# Reshaping a minibinder against a bacterial PEP-CTERM protein

The surface covered by this binder, on a bacterial PEP-CTERM sorting domain-containing protein, consisted of short strands bordered by loops. It offered aliphatic and aromatic side chains, exposed backbone and a cluster of acidic residues.

Target sequence: MKTKMRFLRLALFAWLTLCLPAGSWAAITVYFSPQDPVVPVGETFTVDLLADMPTDTVLGWGLDVSFDPSVLSLVEPPAIGPLWTPAPFTMDGDGLAGLAFPLPITGNNILLATLKFEALDPGLSDLLAGATLGDLTEGFPLATGGFAQVNYTAGSVNAVPVPGALLLFGSGLAGLLGLRKRSRK

Starting binder, 67 residues in three helices: DEEEEEEEFIELLREIFERLKNNPDPEDMREAVKALKYIARESKNEIIKNYAIAFIRMIRRALEKAQ

Predicted complex (target, then binder):
């Protein structure tokens, strides 16, 4: 069974197991913290990608994160969390993946990666994590074999304009100071 | 005897990782996949086999994203 190397595609068999009605709870939850920050345009800020793995023990993870590039920009490659060995298996070093080697990992509030963004323009950007580009080759490989069931909780970023009071201080205050001082003549 | 063979598999996993970490080259990645498939086939330790499989996935994902 598992010794048949021709079928590393035991993914079909593992897929059938994952499709069985296993109840409503997933073993792993992936989420963002802060979940729904409000950030002024022009600011650089960070959002953590976290996992709760209360019952599963994983060998690593591989995910994609998507966001609205008209609202947000990554200012540097994602920083992989300290419990993981970064996966520099990429030609350009931009993979969002971590490896739990030599010891598998389990636990709650486990940092997968930190994303550093700049808010470019006003707007609401969703933050979505998942295996949207891959199929059975993404996710969380288990120490027991196969892949974990994962719930992905979306986040968002609300990029807001610079407050008008600051703009008034920059341009209007100079004029108002001149007018205010001279009107007391 | 078996313990020494499995320790050699762990050492081979570590060497593959360190090589790719220091010199991420597509040809080395493809050669690493071949070695990892061998480990996945021949190891009798389920954790070692599962590590080899996980390494293969991460390398293949990296190769796909590079294109």
């Amino acid at each position: 069974m598992k010794t048949k190397m021709r079928f590393l595609r035991l993914a079909l068999f593992a897929w059938l197991t994952l499709c069985l009605p296993a109840g409503s709870w997933a073993a792993i939850t992936v989420y963002f913290s802060p979940q729904d920050p409000v950030v002024p345009v022009g600011e650089t800020f960070t959002v953590d990608l976290l996992a709760d793995m209360p019952t599963d023990t994983v060998l690593g993870w591989g995910l994609d994160v998507s966001f609205d590039p008209s609202v947000l920009s990554l200012v540097e490659p994602p920083a992989i969390g300290p419990l993981w060995t970064p996966a520099p298996f990429t030609m350009d070093g931009d993979g969002l993946a971590g490896l739990a080697f030599p010891l598998p990992i389990t636990g709650n509030n486990i940092l997968l990666a930190t994303l550093k963004f700049e808010a470019l323009d006003p707007g609401l950007s969703d933050l979505l994590a998942g295996a949207t580009l891959g199929d059975l080759t993404e996710g969380f490989p288990l120490a027991t074999g196969g892949f974990a069931q994962v719930n992905y909780t979306a986040g968002s970023v609300n990029a807001v304009p610079v407050p008008g009071a600051l703009l008034l201080f920059g341009s209007g205050l100079a004029g108002l100071l001149g007018l205010r001082k001279r009107s007391r003549k | 005897d078996e313990e020494e063979e499995e320790e050699e598999f762990i050492e081979l996993l570590r060497e593959i990782f360190e090589r790719l970490k220091n010199n991420p080259d597509p040809e080395d990645m493809r050669e690493a996949v071949k070695a990892l498939k061998y480990i996945a086939r021949e190891s009798k330790n389920e954790i070692i086999k599962n590590y080899a499989i996980a390494f293969i996935r991460m390398i293949r994902r990296a190769l796909e994203k590079a294109q």

Helix 3 of the binder made most of the contacts, running from target F101 and A143, across the strands, to target D64 and E138. Helices 1 and 2 added contacts with the target loop around F89, and helix 1 also reached target L99 and F101.

Nothing was measured in the laboratory; all structures and binding outcomes were computed. Each candidate was built on the best design so far, called the template, and compared with it.

## Helix 3 and the surrounding loops

Following P26→W and Y51→A, the complex was predicted to be far less stable, and the starting design remained the template. Binder Y51 had nestled among target L59, A100, F101, P102 and P104, hydrogen-bonding to the backbone of A100 and P102, while binder P26 had touched target M91. The candidate could not be placed reliably on the target. Alanine lacks tyrosine's ring and hydroxyl, a plausible cause, although the bulky tryptophan may have contributed.

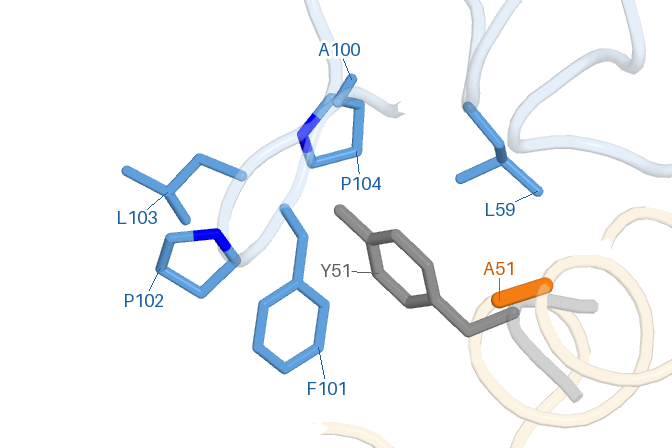
Binder Y51→A, with the old side chain in gray, the new one in orange, and target residues including L59, F101 and P102 in blue. In every panel, a dashed line is a polar contact in that particular model; the description keeps to bonds found in a majority of the models.

I'd call Y51→T with R57→F a predicted loser for binding, and neither mutation was kept. Binder R57 had hydrogen-bonded to the backbone of target T137 and E138 and leaned on target F147. Phenylalanine cannot make those bonds, and threonine was probably too short to replace Y51. With no dependable model of the complex, either explanation remained open.

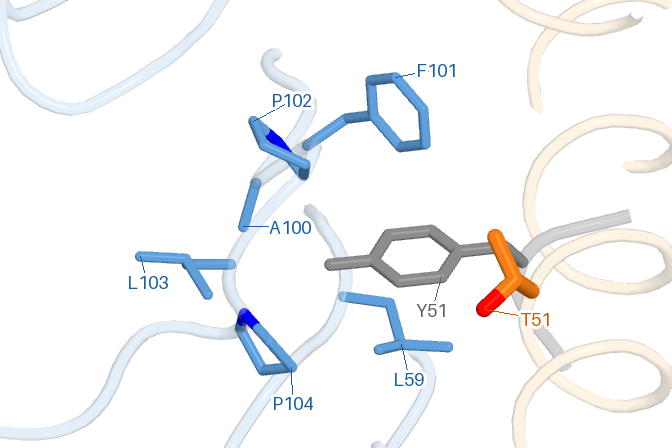
Y51→T, laid onto the template's pose, near target L59, A100, F101 and P102.

Carrying F55→Y, R57→I and A66→M, the binder was expected to bind far worse than the template and was discarded. Binder F55 had rested against target L99 and F101, and binder A66 against target M91. The new arrangement was uncertain. A hydroxyl in a greasy contact, a branched residue at 57 or extra bulk at 66 could each have been costly.

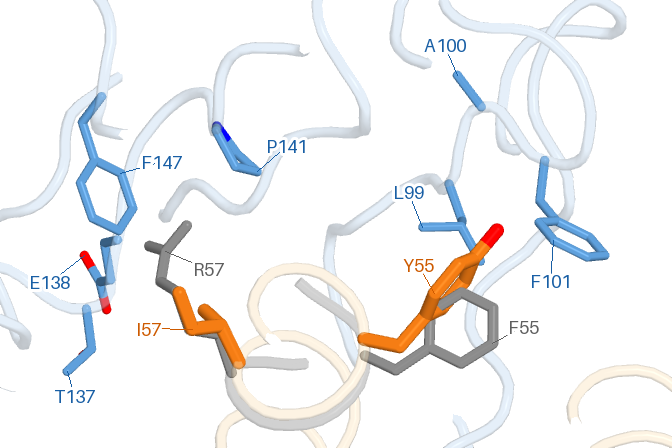
R57→I and F55→Y, superimposed on the template's pose, with target L99, F101, T137 and F147.

## The acidic cluster and the hydrophobic patches

The modelled interface after K65→R was plausibly about as stable as before, so lysine stayed. Binder K65 had formed a salt bridge with target D64. Arginine kept it, added another to target E138 and touched target D92. These extra contacts brought no evident benefit, perhaps because exposed charges are already well satisfied by water.

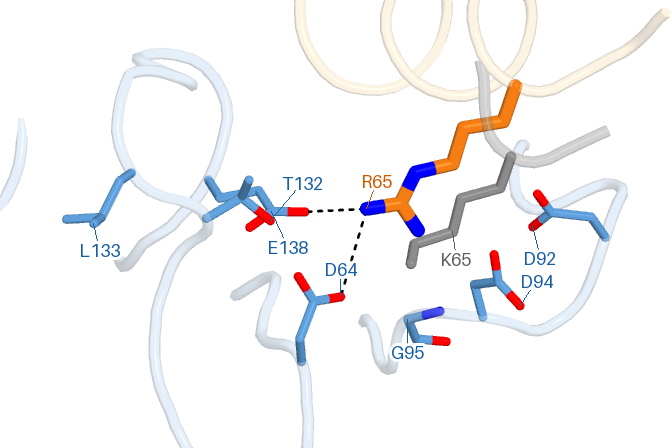
K65→R beside target D64, D92 and E138.

Under F17→H, F55→M and R57→M, the interface was predicted to become much stronger, and this candidate became the template. Binder H17 traded phenylalanine's contact with target L99 for one with F101 and added a hydrogen bond to target T85. Binder M55 retained the contacts with target L99 and F101. Binder M57 gave up arginine's backbone hydrogen bonds but stayed against target T137, E138 and F147, and also reached target W61 and P141.

Elsewhere, binder P24 and A62 gained contact with target P88, binder M58 met target A87, and binder M58 and I59 left target F89. Flexible, nonpolar methionine may have suited the rings around position 57, and histidine the hydroxyl of target T85, but the gain could be credited only to the whole set.

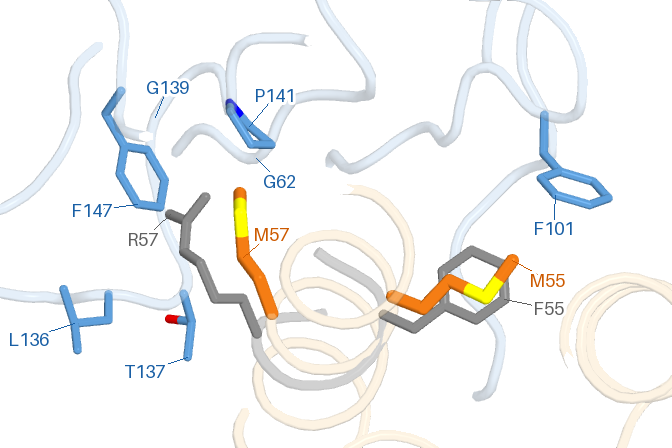
R57→M and F55→M among target F101, T137, P141 and F147.

## The rim of the interface

Benchmarked against the template, the candidate with L20→V, N50→V and L63→F ranked far lower for predicted binding and was dropped. Binder N50 had hydrogen-bonded to the backbone of target A143, whereas binder L20 had only grazed the target and binder L63 had made no lasting contact. No trustworthy complex emerged. Losing the hydrogen bond may have mattered, or the other mutations may have disturbed the binder's own packing.

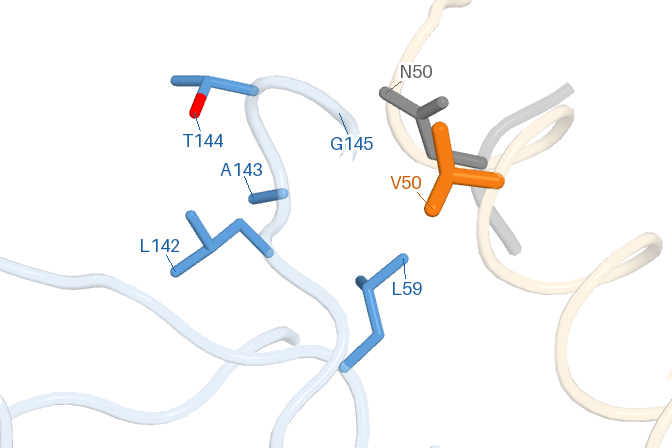
N50→V next to target L142, A143 and T144.

Following P26→E, I47→Q and Y51→M, the computed complex was about equally stable, and the template stood. Position 26 had no persistent target contact before or after, and binder Q47 lost isoleucine's contact with target A143. Of tyrosine's partners, M51 kept only target F101, which binder M55 no longer touched. The contacts did not explain why these losses cost so little, but tyrosine at 51 was evidently replaceable in this setting.

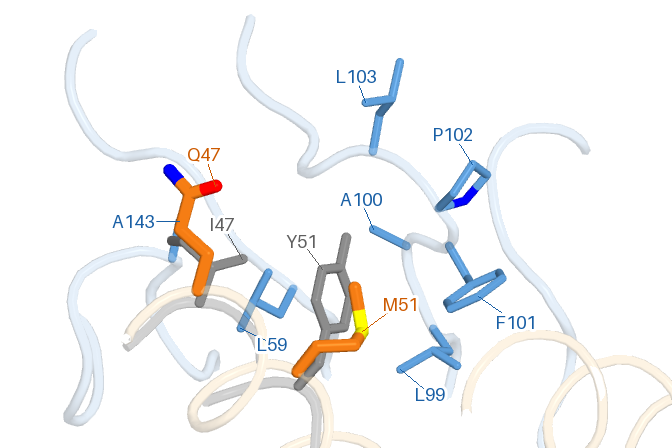
Y51→M and I47→Q with target L59, F101, P102 and A143.

I'd call R60→I with A62→R a heavy loser for predicted binding, and the pair was set aside. Binder R60 had merely brushed target T137, while the small binder A62 had sat against target P88. Arginine may have been too large for that space, though the candidate's position on the target was too uncertain to tell.

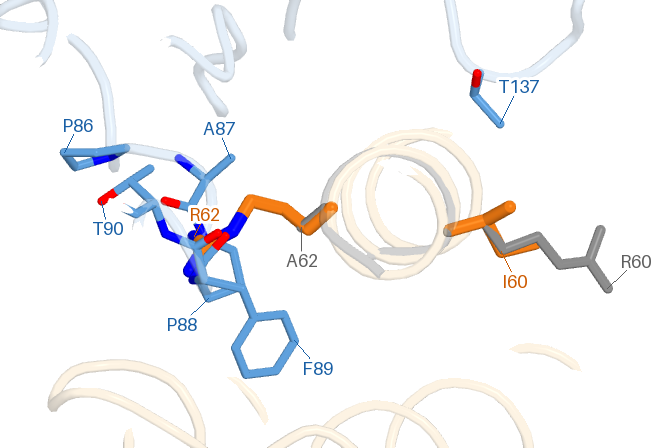
A62→R and R60→I, overlaid on the template's pose, near target P88, F89 and T137.

## The strands and the middle of helix 3

Carrying M58→I and R61→F, the binder was predicted to bind better than the template, and both mutations were carried forward. Binder I58 kept methionine's contacts with target A87 and L99 and added A97 and G98. Binder R61 had made salt bridges with target D64 and E138 and hydrogen bonds to the backbone of target L63 and L96. Phenylalanine surrendered these and lay across target G62, L63, G95, L96, A97 and E138. Glycine and alanine leave a strand's surface open, which may have let the ring lie flat, although neither mutation was tested alone.

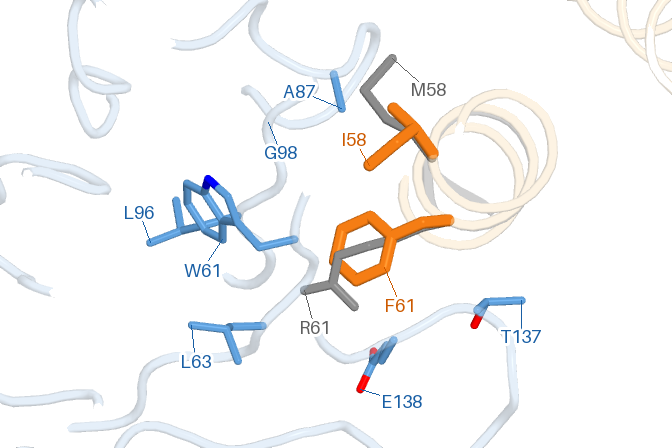
R61→F and M58→I against target L63, A87, L96, G98 and E138.

After Y51→W, M57→Y and A62→E, the modelled interface was plausibly far less stable, so the template was retained. Binder Y51 had engaged the target loop around F101, binder M57 had fitted between target W61, P141 and F147, and binder A62 had met target P88 and F89. Every replacement was larger, and glutamate also brought charge to a nonpolar contact. Crowding was a reasonable guess, but there was no reliable structure to confirm it.

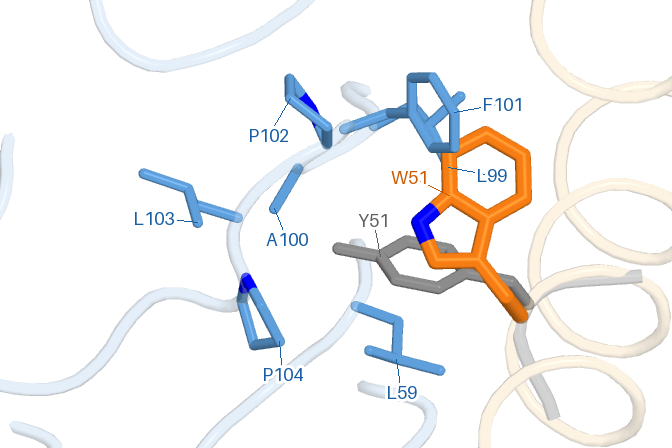
Y51→W, placed on the template's pose, with target L59, F101, P102 and P104.

Under A54→I alone, the interface was expected to become much weaker, and alanine was kept. The methyl group of binder A54 had tucked against target L59 and P141, and with isoleucine no convincing bound arrangement was found. This single mutation suggested a tight space, where a larger, branched side chain could hold helix 3 off the target despite being hydrophobic.

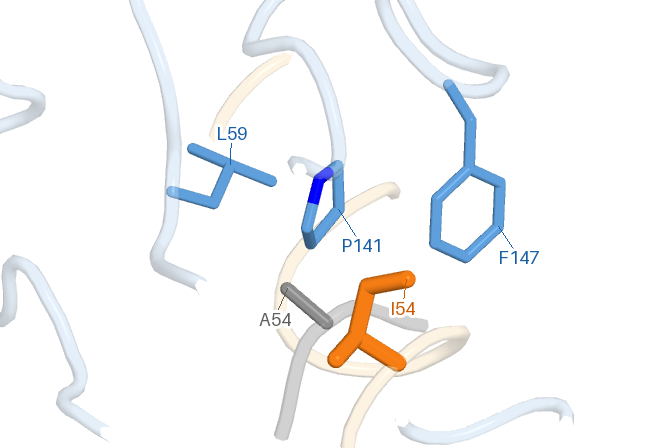
A54→I facing target L59, P141 and F147.

Set against the template, the candidate with L20→I, I47→L and A54→G ranked about equally for computed binding and was not adopted. Binder I20 skimmed the same target residues as leucine, and binder L47 preserved the contact with target A143. Binder G54 lost target L59 and only just reached P141. Binder I58 gained target G60, while binder M57 lost target W61, T137 and E138. Shrinking position 54 thus seemed tolerable in this combination.

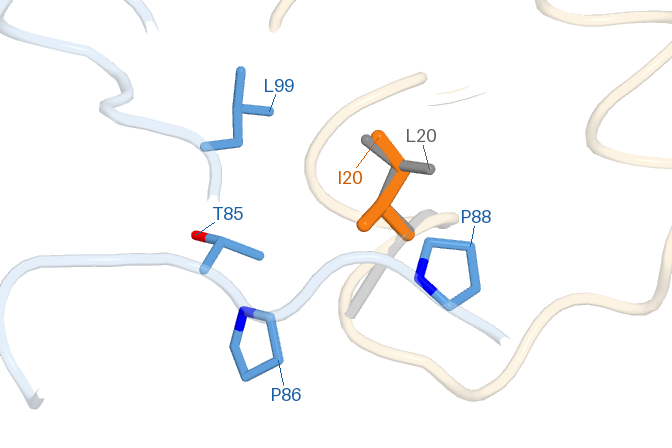
L20→I near target T85, P86, P88 and L99.

Following R14→E and A54→P, the predicted complex was far less stable, leaving the template unchanged. Binder R14 had lain against target F101, a contact that the shorter, acidic glutamate might not keep. Proline at 54 removed a backbone hydrogen-bond donor and could have kinked helix 3 where it met the target. The bound geometry was unresolved, and the two effects could not be separated.

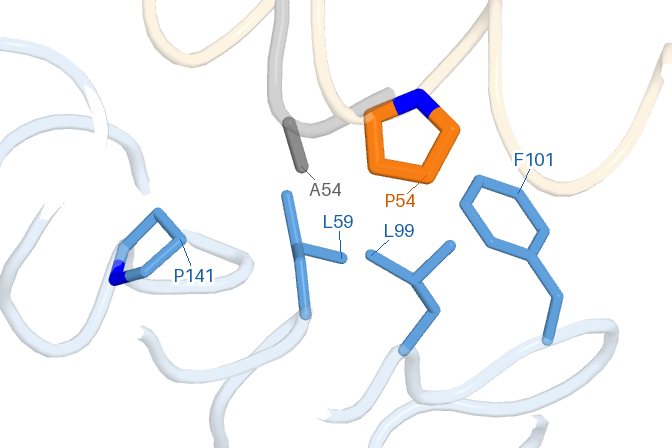
A54→P with target L59, L99, F101 and P141.

I'd call P26→L, A54→M and K65→N together a loser for predicted binding by a wide margin, and none was retained. In this template, binder P26 had touched target F89, and binder K65 had paired with target D64 and contacted G95. Asparagine cannot form that salt bridge, and methionine may have overfilled the space at 54, as suspected for isoleucine. No credible placement was available to check either idea.

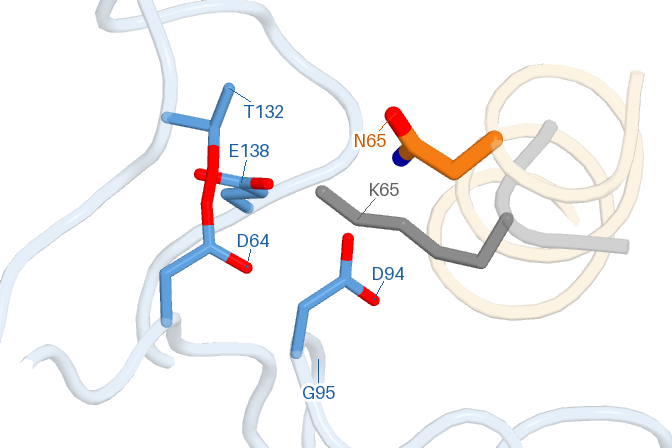
K65→N, mapped onto the template's pose, beside target D64, G95 and E138.

## The end of helix 3 and the acidic cluster

Carrying E64→K, the binder was expected to bind better than the template, which it replaced. Binder E64 had hardly reached target T137. Lysine hydrogen-bonded to that residue and formed salt bridges with target D135 and E138. As the only mutation, it earned the credit, most likely by turning repulsion from an acidic loop into attraction.

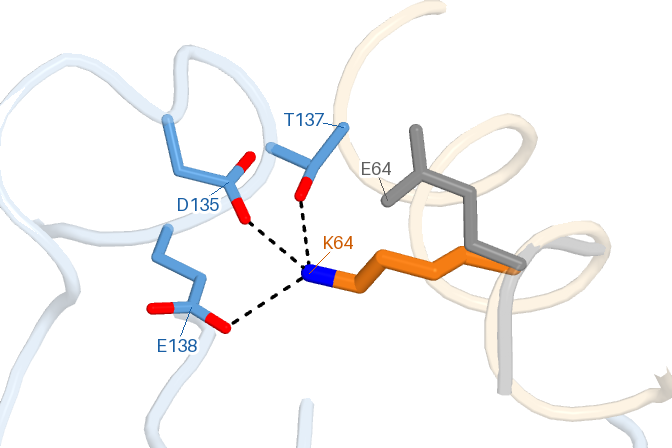
E64→K alongside target D135, T137 and E138.

The computed interface after I10→F and K65→R was plausibly about as stable as before, and neither mutation was taken up. Binder F10 reached target F101, where isoleucine had made no regular contact. Binder R65 kept the salt bridge to target D64, touched G95 and again bridged to E138, but binder K64 lost its own bridge to E138. The two basic residues may have competed for the same partner.

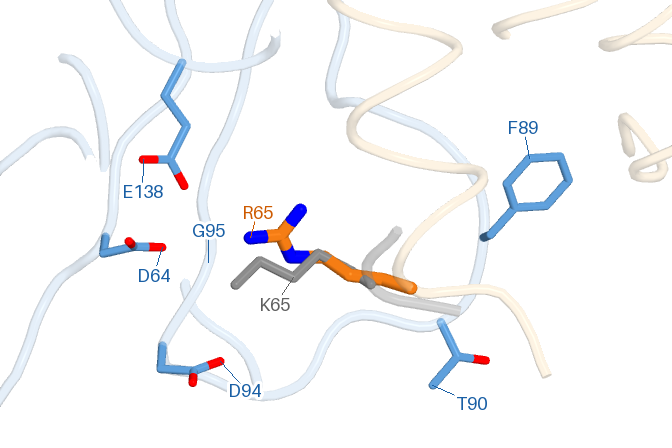
K65→R with target D64, G95 and E138.

## The interface as a whole

The best design was the candidate that introduced E64→K. It also carried F17→H, F55→M, R57→M, M58→I and R61→F, and was predicted to bind far better than the starting binder, with a confidently modelled interface.

Final sequence: DEEEEEEEFIELLREIHERLKNNPDPEDMREAVKALKYIARESKNEIIKNYAIAMIMIIRFALKKAQ

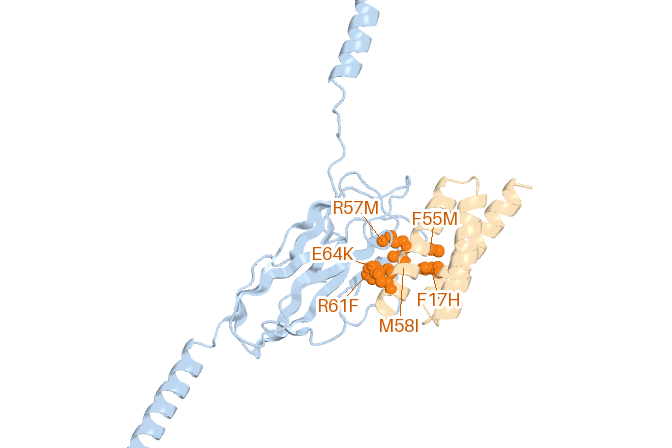
The whole final complex, with the target in pale blue, the binder in pale orange and side chains that differ from the start as orange spheres.

The predictions favored a largely nonpolar face on helix 3: binder M55 against target L99 and F101, binder M57 among target W61, P141 and F147, binder I58 by target A87 and L99, and an aromatic ring at binder 61 over the strands. On helix 1, H17 supplied a hydrogen bond to target T85. These residues arrived in groups, so their individual worth remained uncertain.

They also favored a small residue at binder 54, with alanine retained and glycine tolerated. At binder 51, tyrosine engaged the target loop around F101, and methionine was tolerated in one combination. Positive charge suited the end of the helix, with lysine at binder 64 facing target D135 and E138, and lysine or arginine at binder 65 facing target D64.

The clearest thing to avoid was isoleucine at binder 54. Methionine or proline there, alanine, threonine or tryptophan at 51, valine at 50 and long charged residues at 62 appeared only in candidates predicted to bind worse, though always alongside other mutations. Overall, the predictions favored matching each site's size and charge over simply adding contacts.